# Designing a minibinder against a Pseudobutyrivibrio ligand binding domain

This site asks a binder to satisfy the backbone hydrogen-bonding groups of a strand and cover hydrophobic side chains, all among acidic loops and a highly charged helix. The target is a soluble ligand binding domain-containing protein from Pseudobutyrivibrio, possibly just one domain of it. All structures and binding outcomes here are computed predictions, not laboratory measurements.

Target sequence: MKKLFYLAFCSLFLFSGCSKASYFQSTELVEEVDNESTAKEQVVEDVLPTTIYVQVAGAVKKPDVYELPEGSRVYAAIEAAGGLLESADDNDINQAALLEDGQKLYIFTTDEIKELEAKEEAKEADDGLININKATATELMSLPGIGQSKANQIVAYREANGSFSSIDDIKKVSGIGDGIFNQINSLIKI

Starting 65-residue binder: GPPPEYELTKKEGDKTYTLYASRNEARLWVNGKLILLIGESPKWFEDLSRRKAEIIFEKAIEIAR

A model of the two together, with the target as the first chain:
């Protein structure tokens, strides 16, 4: 199939079709187009452009399925969807990435990211180990040999020096030597 | 060192899901076909861990269904 040589023709069709994308019975129409383009059909002759269908969802102004030229990149799909919402998670999506036919592009909101962060913290808590890079001083005090003074020193150390790179690095904290480390090393993680 | 990248795989019935996640993107394949691209947040993906990648994977499968 000669699908690579007719890109300019496709761009005119894409902007006429917002109503087409939102009202397709996607499985039936996609299947029909696919069959016509593969065997032979092409119905379509050598002169028709090659397009792809991309669903855009999440934090965009107009979530829908869009018909775009083959070789389009993420920014074209976002533009077709009317742009990002302000609730889109803050920034720099890799808008240069290539799209593929039948793909869904999904944009997270900041609230969805917070929800995923909460799930991550809940799962971390369930393993029964104390994360020395994230635990509060109160949580650190649950460790044997770690009172309020040592817990505060652990927190102060990581705030001043950055996250611990290994559990052994907790021994760099004043008051935490081999004796205390040997009591806690099986109870902590990074 | 290089930023963390994770590749995770899960089978459900006759479908095989594969996630690739890095600091700036996540992609989901189903039976070898790229189905989903998740727009990244630099802040959350900067601290990507295996646990975060597993959570993204579960969410990506839900989104792809």
């Amino acid at each position: 199939m000669k699908k690579l040589f007719y890109l300019a023709f496709c761009s005119l069709f894409l902007f006429s079709g917002c109503s087409k994308a939102s009202y397709f019975q996607s499985t039936e129409l996609v299947e029909e187009v696919d069959n016509e383009s593969t065997a032979k059909e092409q119905v379509v002759e050598d002169v028709l452009p090659t397009t792809i269908y991309v669903q855009v969802a999440g934090a965009v102004k107009k979530p829908d399925v869009y018909e775009l030229p083959e070789g389009s990149r993420v920014y074209a799909a976002i533009e077709a969807a009317g742009g990002l919402l302000e609730s889109a998670d803050d920034n720099d999506i890799n808008q240069a990435a290539l799209l593929e036919d039948g793909q869904k592009l999904y944009i997270f909101t900041t609230d969805e990211i917070k929800e995923l962060e909460a799930k991550e913290e809940a799962k971390e808590a369930d393993d029964g180990l104390i994360n020395i890079n994230k635990a509060t001083a109160t949580e650190l005090m649950s460790l044997p040999g770690i009172g309020q003074s040592k817990a505060n020193q652990i927190v102060a150390y990581r705030e001043a020096n950055g996250s611990f790179s290994s559990i052994d690095d907790i021994k760099k904290v004043s008051g935490i030597g081999d004796g205390i480390f040997n009591q806690i090393n099986s109870l902590i993680k990074i | 060192g290089p930023p963390p990248e994770y590749e995770l795989t899960k089978k459900e019935g006759d479908k095989t899901y594969t996630l690739y996640a890095s600091r700036n993107e996540a992609r989901l394949w189903v039976n070898g076909k790229l189905i989903l691209l998740i727009g990244e947040s630099p802040k959350w993906f900067e601290d990507l861990s295996r646990r975060k990648a597993e959570i993204i994977f579960e969410k990506a499968i839900e989104i792809a269904r």

Initially, the binder's fourth strand pairs with target Lys104 and Tyr106, while the following loop and helix lie against the target helix around Leu116 and Glu120. Substitutions are always in the binder, and each mutant is compared with its parent, the best design so far.

## 1. p.Leu36Tyr/p.Lys43Asn

The p.Leu36Tyr/p.Lys43Asn mutant is predicted to weaken binding greatly. In the parent, strand residue Leu36 rests on target Lys104, while loop residue Lys43 has no consistent partner. The mutant cannot be placed reliably, so contacts cannot say whether the bulkier ring or the lost charge is responsible.

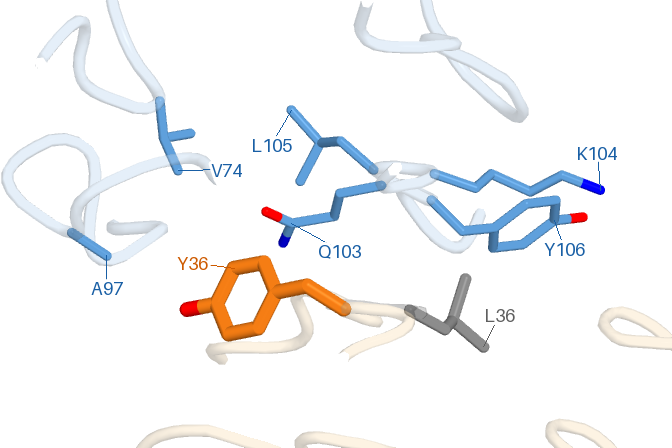
The p.Leu36Tyr substitution overlaid on the parent's pose, with the old side chain gray, the new one orange and target residues, including Lys104 and Tyr106, blue. In every panel, a dashed line is a polar contact in that particular model; the text follows the consensus of the predictions, so the two can differ.

## 2. p.Arg51Lys/p.Lys52Leu

Combining p.Arg51Lys/p.Lys52Leu gives a poorer predicted binder. On the parent's helix, Arg51 forms a salt bridge with target Asp127, and Lys52 lies against target Glu120. Shortening one cation and removing the other may suit this acidic patch less well, although the mutant's binding geometry is uncertain.

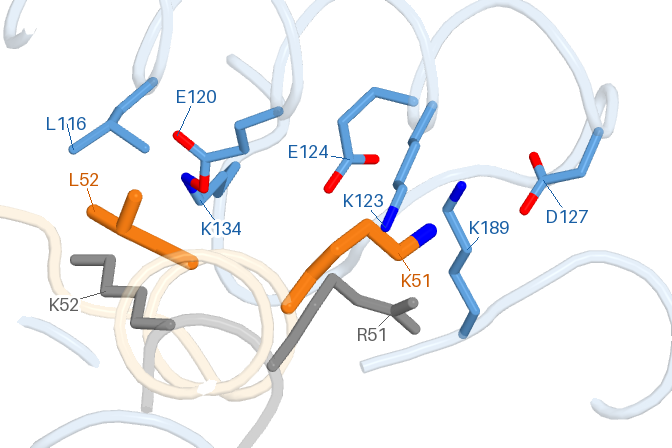
The p.Arg51Lys/p.Lys52Leu substitutions with target Glu120, Lys123, Glu124 and Asp127.

## 3. p.Lys43Arg/p.Ile55Phe

Predicted binding falls sharply with p.Lys43Arg/p.Ile55Phe. The parent's helical Ile55 nestles among target Leu116, Lys119, Glu120 and Lys123, where a rigid ring may fit badly. No dependable complex emerges, and the loop substitution could also contribute despite keeping its charge.

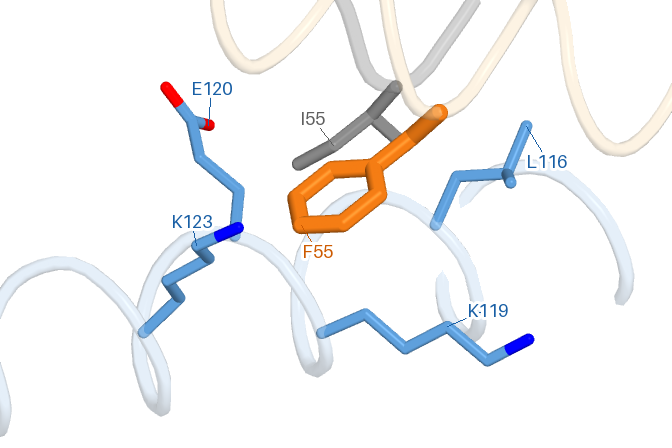
The p.Ile55Phe substitution with target Leu116, Lys119, Glu120 and Lys123.

## 4. p.Leu36Ile/p.Leu37Pro

The pair p.Leu36Ile/p.Leu37Pro is predicted to weaken binding. Binder Leu37 normally pairs its backbone with target Lys104 and Tyr106 and touches Leu105. Proline has no amide hydrogen to donate, so it plausibly disrupts that pairing, but the mutant's placement is unresolved and neither substitution is isolated.

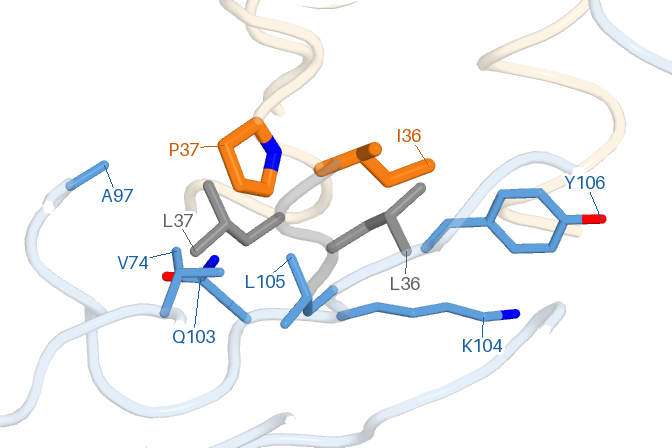
The p.Leu36Ile/p.Leu37Pro substitutions beside target Lys104, Leu105 and Tyr106.

## 5. p.Leu34Glu/p.Glu40Met

With p.Leu34Glu/p.Glu40Met, the design is a better predicted binder and becomes the parent. On the strand, Leu34 leaned on target Glu100; Glu34 hydrogen-bonds to target Gln103, despite the like charge of Glu100 nearby. Loop position 40 only grazes target Asp92 and Ile93 before and after, but methionine removes a negative charge near an acidic loop. Either change could explain the gain.

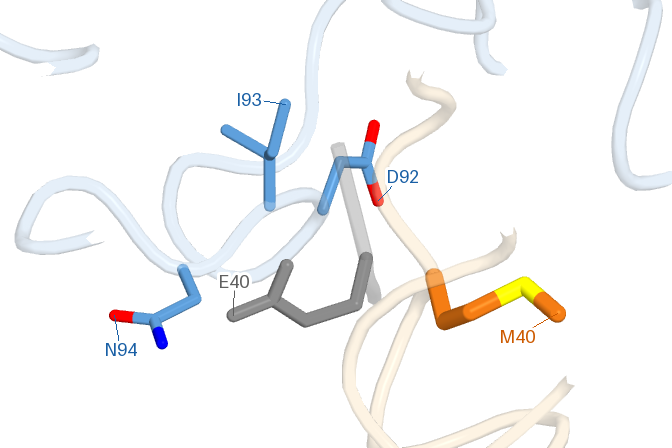
The p.Glu40Met substitution near target Asp92, Ile93 and Asn94.

## 6. p.Ile38Arg/p.Lys52Ile

A far poorer predicted binder results from p.Ile38Arg/p.Lys52Ile. In the parent, strand residue Ile38 meets target Phe108, and Lys52 meets target Glu120. The mutant puts a charge at a hydrophobic contact and removes one beside an acid. Both look unfavorable, though there is no trustworthy arrangement to inspect.

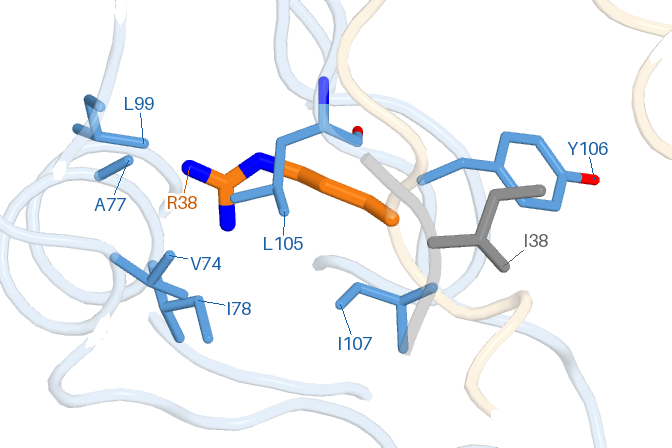
The p.Ile38Arg substitution overlaid on the parent's pose, with target Val74, Leu105, Tyr106 and Ile107.

## 7. p.Gly39Tyr/p.Met40His

Introducing p.Gly39Tyr/p.Met40His weakens predicted binding. Tyr39 reaches target Val74, Ile93, Asn94, Ala97 and Leu105, but Gly39's backbone hydrogen bond to target Tyr106 disappears. His40 makes no lasting contact. The added packing may not repay the lost strand pairing, although histidine could share the blame.

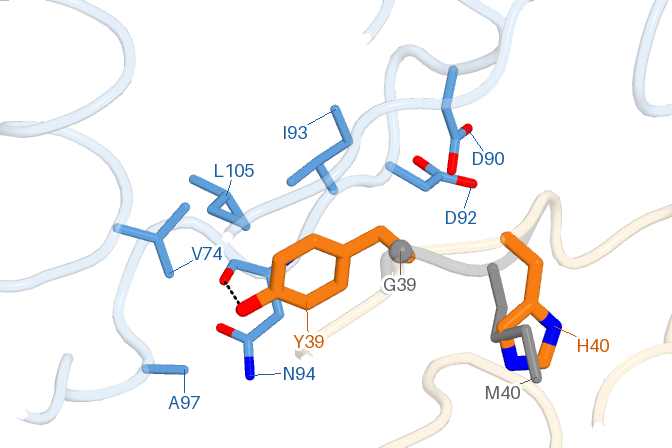
The p.Gly39Tyr/p.Met40His substitutions with target Val74, Ile93, Asn94 and Leu105.

## 8. p.Ile35Glu

Predicted binding is essentially unchanged by p.Ile35Glu, so the parent stays. Both residues form the same backbone hydrogen bond with target Lys104. This strand position seems to work through its main chain, which would explain why it tolerates such different chemistry.

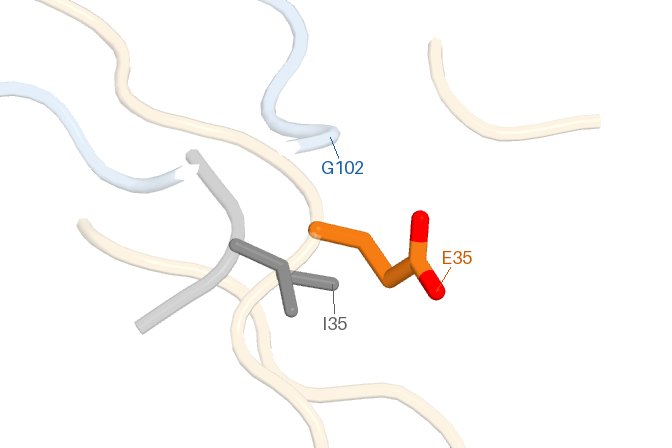
The p.Ile35Glu substitution near target Gly102.

## 9. p.Leu37Asp/p.Lys43Ser

The p.Leu37Asp/p.Lys43Ser mutant is a much poorer predicted binder. The parent's Leu37 sits against target Gln103 and Leu105, where a carboxylate is probably costly to bury. Binder Lys43 has no regular contact to lose, and the mutant's position on the target is too uncertain to interpret.

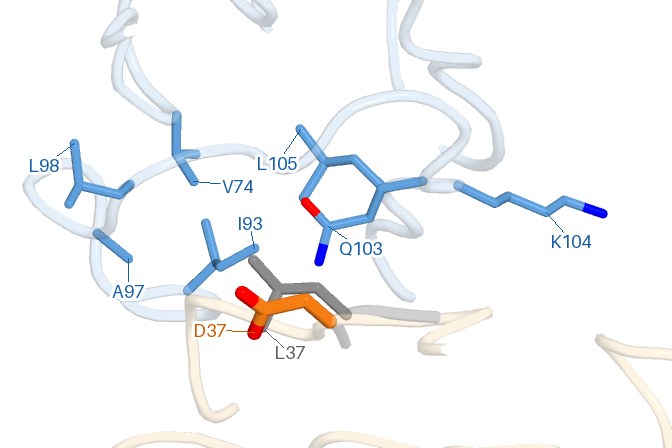
The p.Leu37Asp substitution overlaid on the parent's pose, with target Val74, Gln103 and Leu105.

## 10. p.Leu37Asp

On its own, p.Leu37Asp is predicted to weaken binding. Asp37 hydrogen-bonds to target Gln103 and stays paired with Lys104, but loses the Leu105 packing and Tyr106 backbone bond. Binder Glu34 also loses its bond to Gln103, and new salt bridges elsewhere apparently do not compensate. The drop is smaller than in mutant 9, suggesting that replacing Lys43 adds a cost the contacts do not explain.

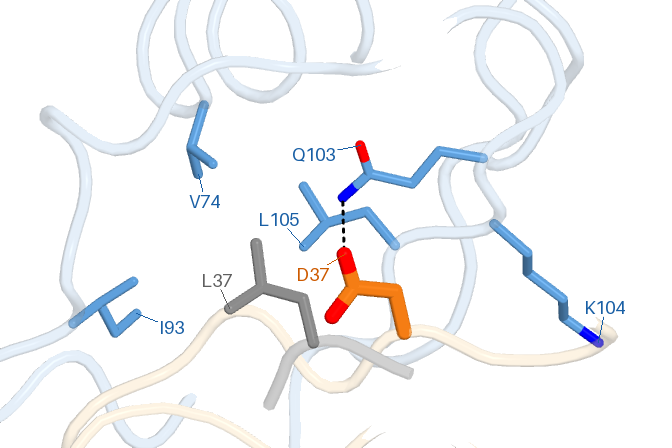
The p.Leu37Asp substitution with target Gln103, Lys104 and Leu105.

## 11. p.Ile55Trp

The single substitution p.Ile55Trp makes a poorer predicted binder. Tryptophan keeps target Leu116 and Lys119 and reaches Phe108, but gives up Glu120 and Lys123. Binder Arg51 also loses touch with Glu120. Together with mutant 3, this suggests that a compact aliphatic side chain fits between the helices better than an aromatic one.

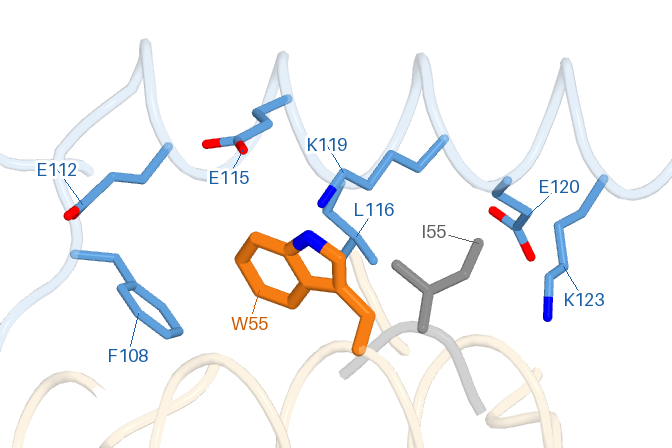
The p.Ile55Trp substitution with target Phe108, Leu116, Lys119 and Glu120.

## 12. p.Leu36Gln/p.Ile38Leu

With p.Leu36Gln/p.Ile38Leu, predicted binding stays about level, and the parent is kept. The binder nevertheless shifts. Positions 36 and 38 previously rested on target Lys104 and Phe108; now Gln36 pairs its backbone with target Lys104 and Tyr106, and Leu38 with Tyr106 and Phe108. The strand appears to slip by one residue into a comparable register.

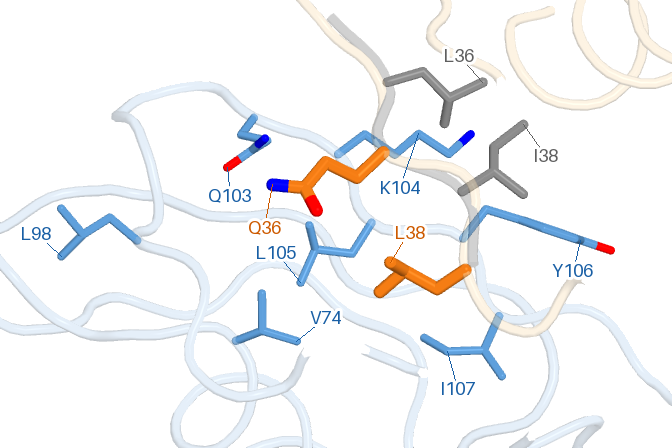
The p.Leu36Gln/p.Ile38Leu substitutions along target Gln103 through Ile107.

## 13. p.Pro42Gly

The p.Pro42Gly substitution is predicted to strengthen binding and is carried forward. Pro42 lay against target Asn91, whereas glycine merely brushes Asp89 and Asp92. New contacts appear elsewhere: binder Asn24, Ser41 and Phe45 meet target Asn94, Ile93 and Phe108, respectively. Freeing the loop from proline's ring probably lets these residues settle against the target.

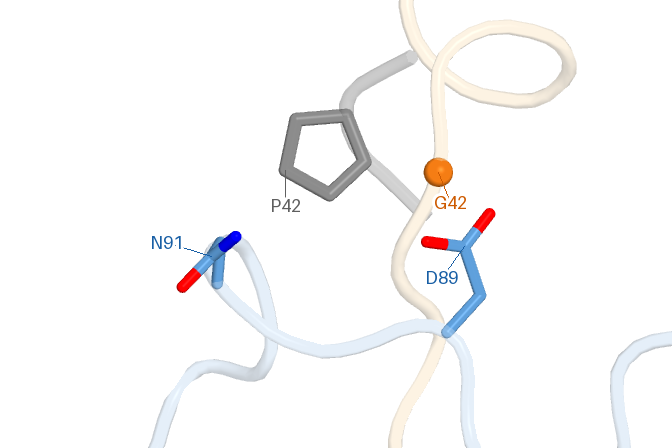
The p.Pro42Gly substitution near target Asp89 and Asn91.

## 14. p.Gly42Tyr/p.Lys59Ile

Binding is predicted to weaken substantially with p.Gly42Tyr/p.Lys59Ile. Tyr42 contacts target Asp92, but the packing recently gained by binder Ser41 and Phe45 vanishes, as does Trp44's hydrogen bond to target Glu120. On the helix, Ile59 still covers target Phe108 and Leu116 but cannot keep lysine's salt bridge to Glu112. Reduced loop freedom and lost charge pairing may both matter.

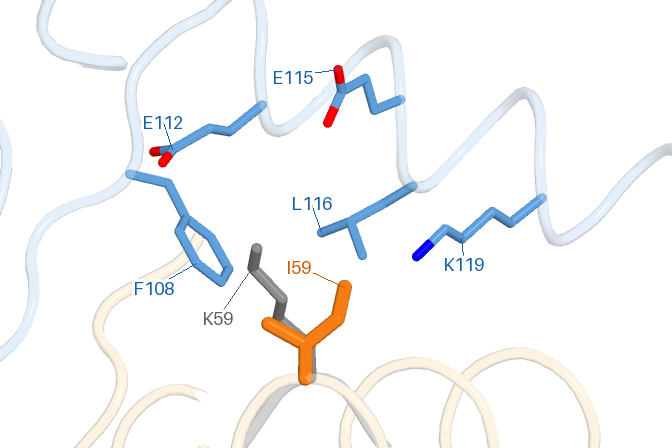
The p.Lys59Ile substitution with target Phe108, Glu112 and Leu116.

## 15. p.Glu34Asn/p.Trp44Tyr

The p.Glu34Asn/p.Trp44Tyr mutant is a poorer predicted binder. Asn34 preserves the hydrogen bond to target Gln103 without a like charge beside Glu100. In the loop, Tyr44 retains target Leu116 and Glu117 but loses tryptophan's packing and hydrogen bond with Glu120. Binder Gly39 also unpairs from target Tyr106. The smaller ring is the likelier cause, though it is not tested alone.

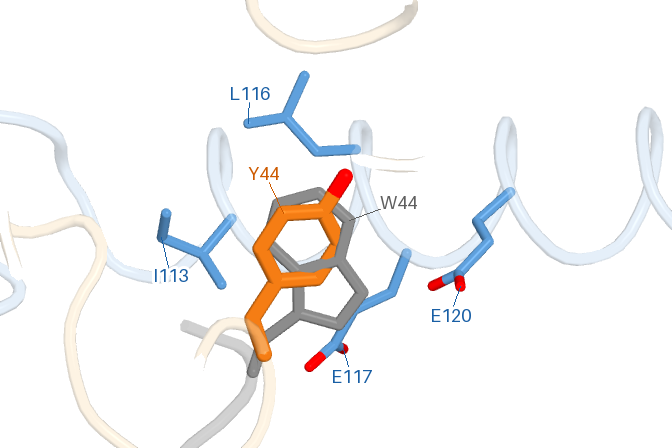
The p.Trp44Tyr substitution with target Ile113, Leu116, Glu117 and Glu120.

## 16. p.Asn24Arg/p.Met40Tyr

Together, p.Asn24Arg/p.Met40Tyr strengthen predicted binding, and both are kept. Loop residue Arg24 retains asparagine's contact with target Asn94 and adds a salt bridge to Asp92. Tyr40, like the parent's methionine, lies against target Phe108, now offering an aromatic partner. Binder Gly39 gains a backbone bond to Phe108, and Ile38 gains contact with target Tyr106. Charge complementarity and extended pairing may both help.

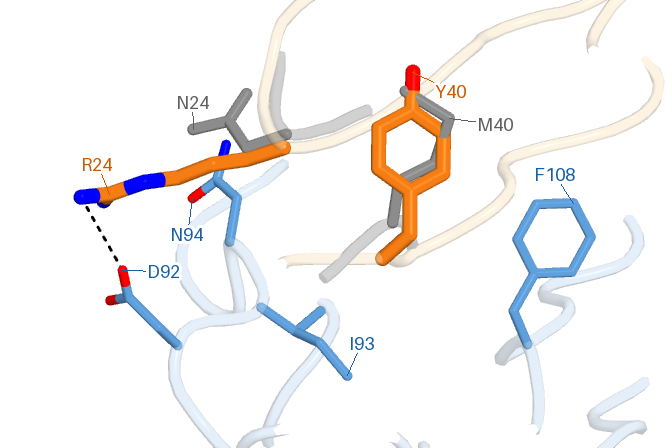
The p.Asn24Arg/p.Met40Tyr substitutions with target Asp92, Ile93, Asn94 and Phe108.

## What this target wants from a binder

Mutant 16 is the best design overall and a far better predicted binder than the start, with a confidently modelled interface. It carries p.Asn24Arg/p.Leu34Glu/p.Glu40Tyr/p.Pro42Gly.

Final sequence: GPPPEYELTKKEGDKTYTLYASRREARLWVNGKEILLIGYSGKWFEDLSRRKAEIIFEKAIEIAR

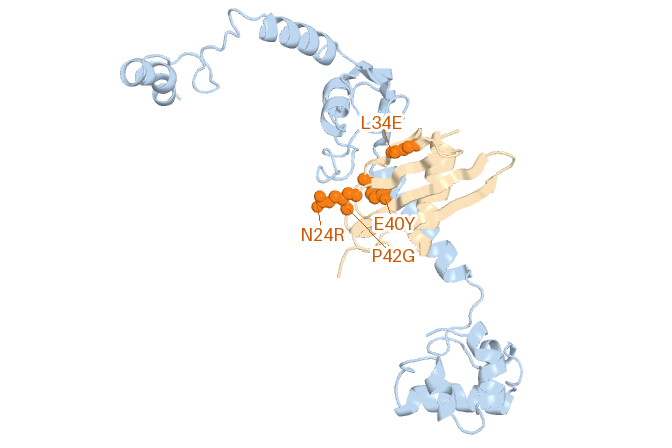
The whole final complex, with the target pale blue, the binder pale orange and side chains that differ from the start as orange spheres.

The predictions favor a binder strand, residues 35 to 39, paired with target Lys104, Tyr106 and Phe108, with hydrophobic Leu37, an aliphatic residue at 38 and glycine at 39. Position 35 tolerates a charge. In the following loop they favor flexible Gly42, the only improvement isolated by a single substitution, alongside aromatic Tyr40, Trp44 and Phe45, and on the helix they favor compact Ile55.

Around this core, binder Arg24, Arg51 and Lys59 complement target Asp92, Asp127 and Glu112, while binder Glu34 hydrogen-bonds to target Gln103.

The predictions argue most directly against aspartate at binder position 37 and tryptophan at 55. Paired substitutions also caution against proline or arginine in the middle of the strand, bulk at 39 or 42, a smaller ring at 44, removing the helix's positive charges, and replacing Lys43, whose role remains unexplained.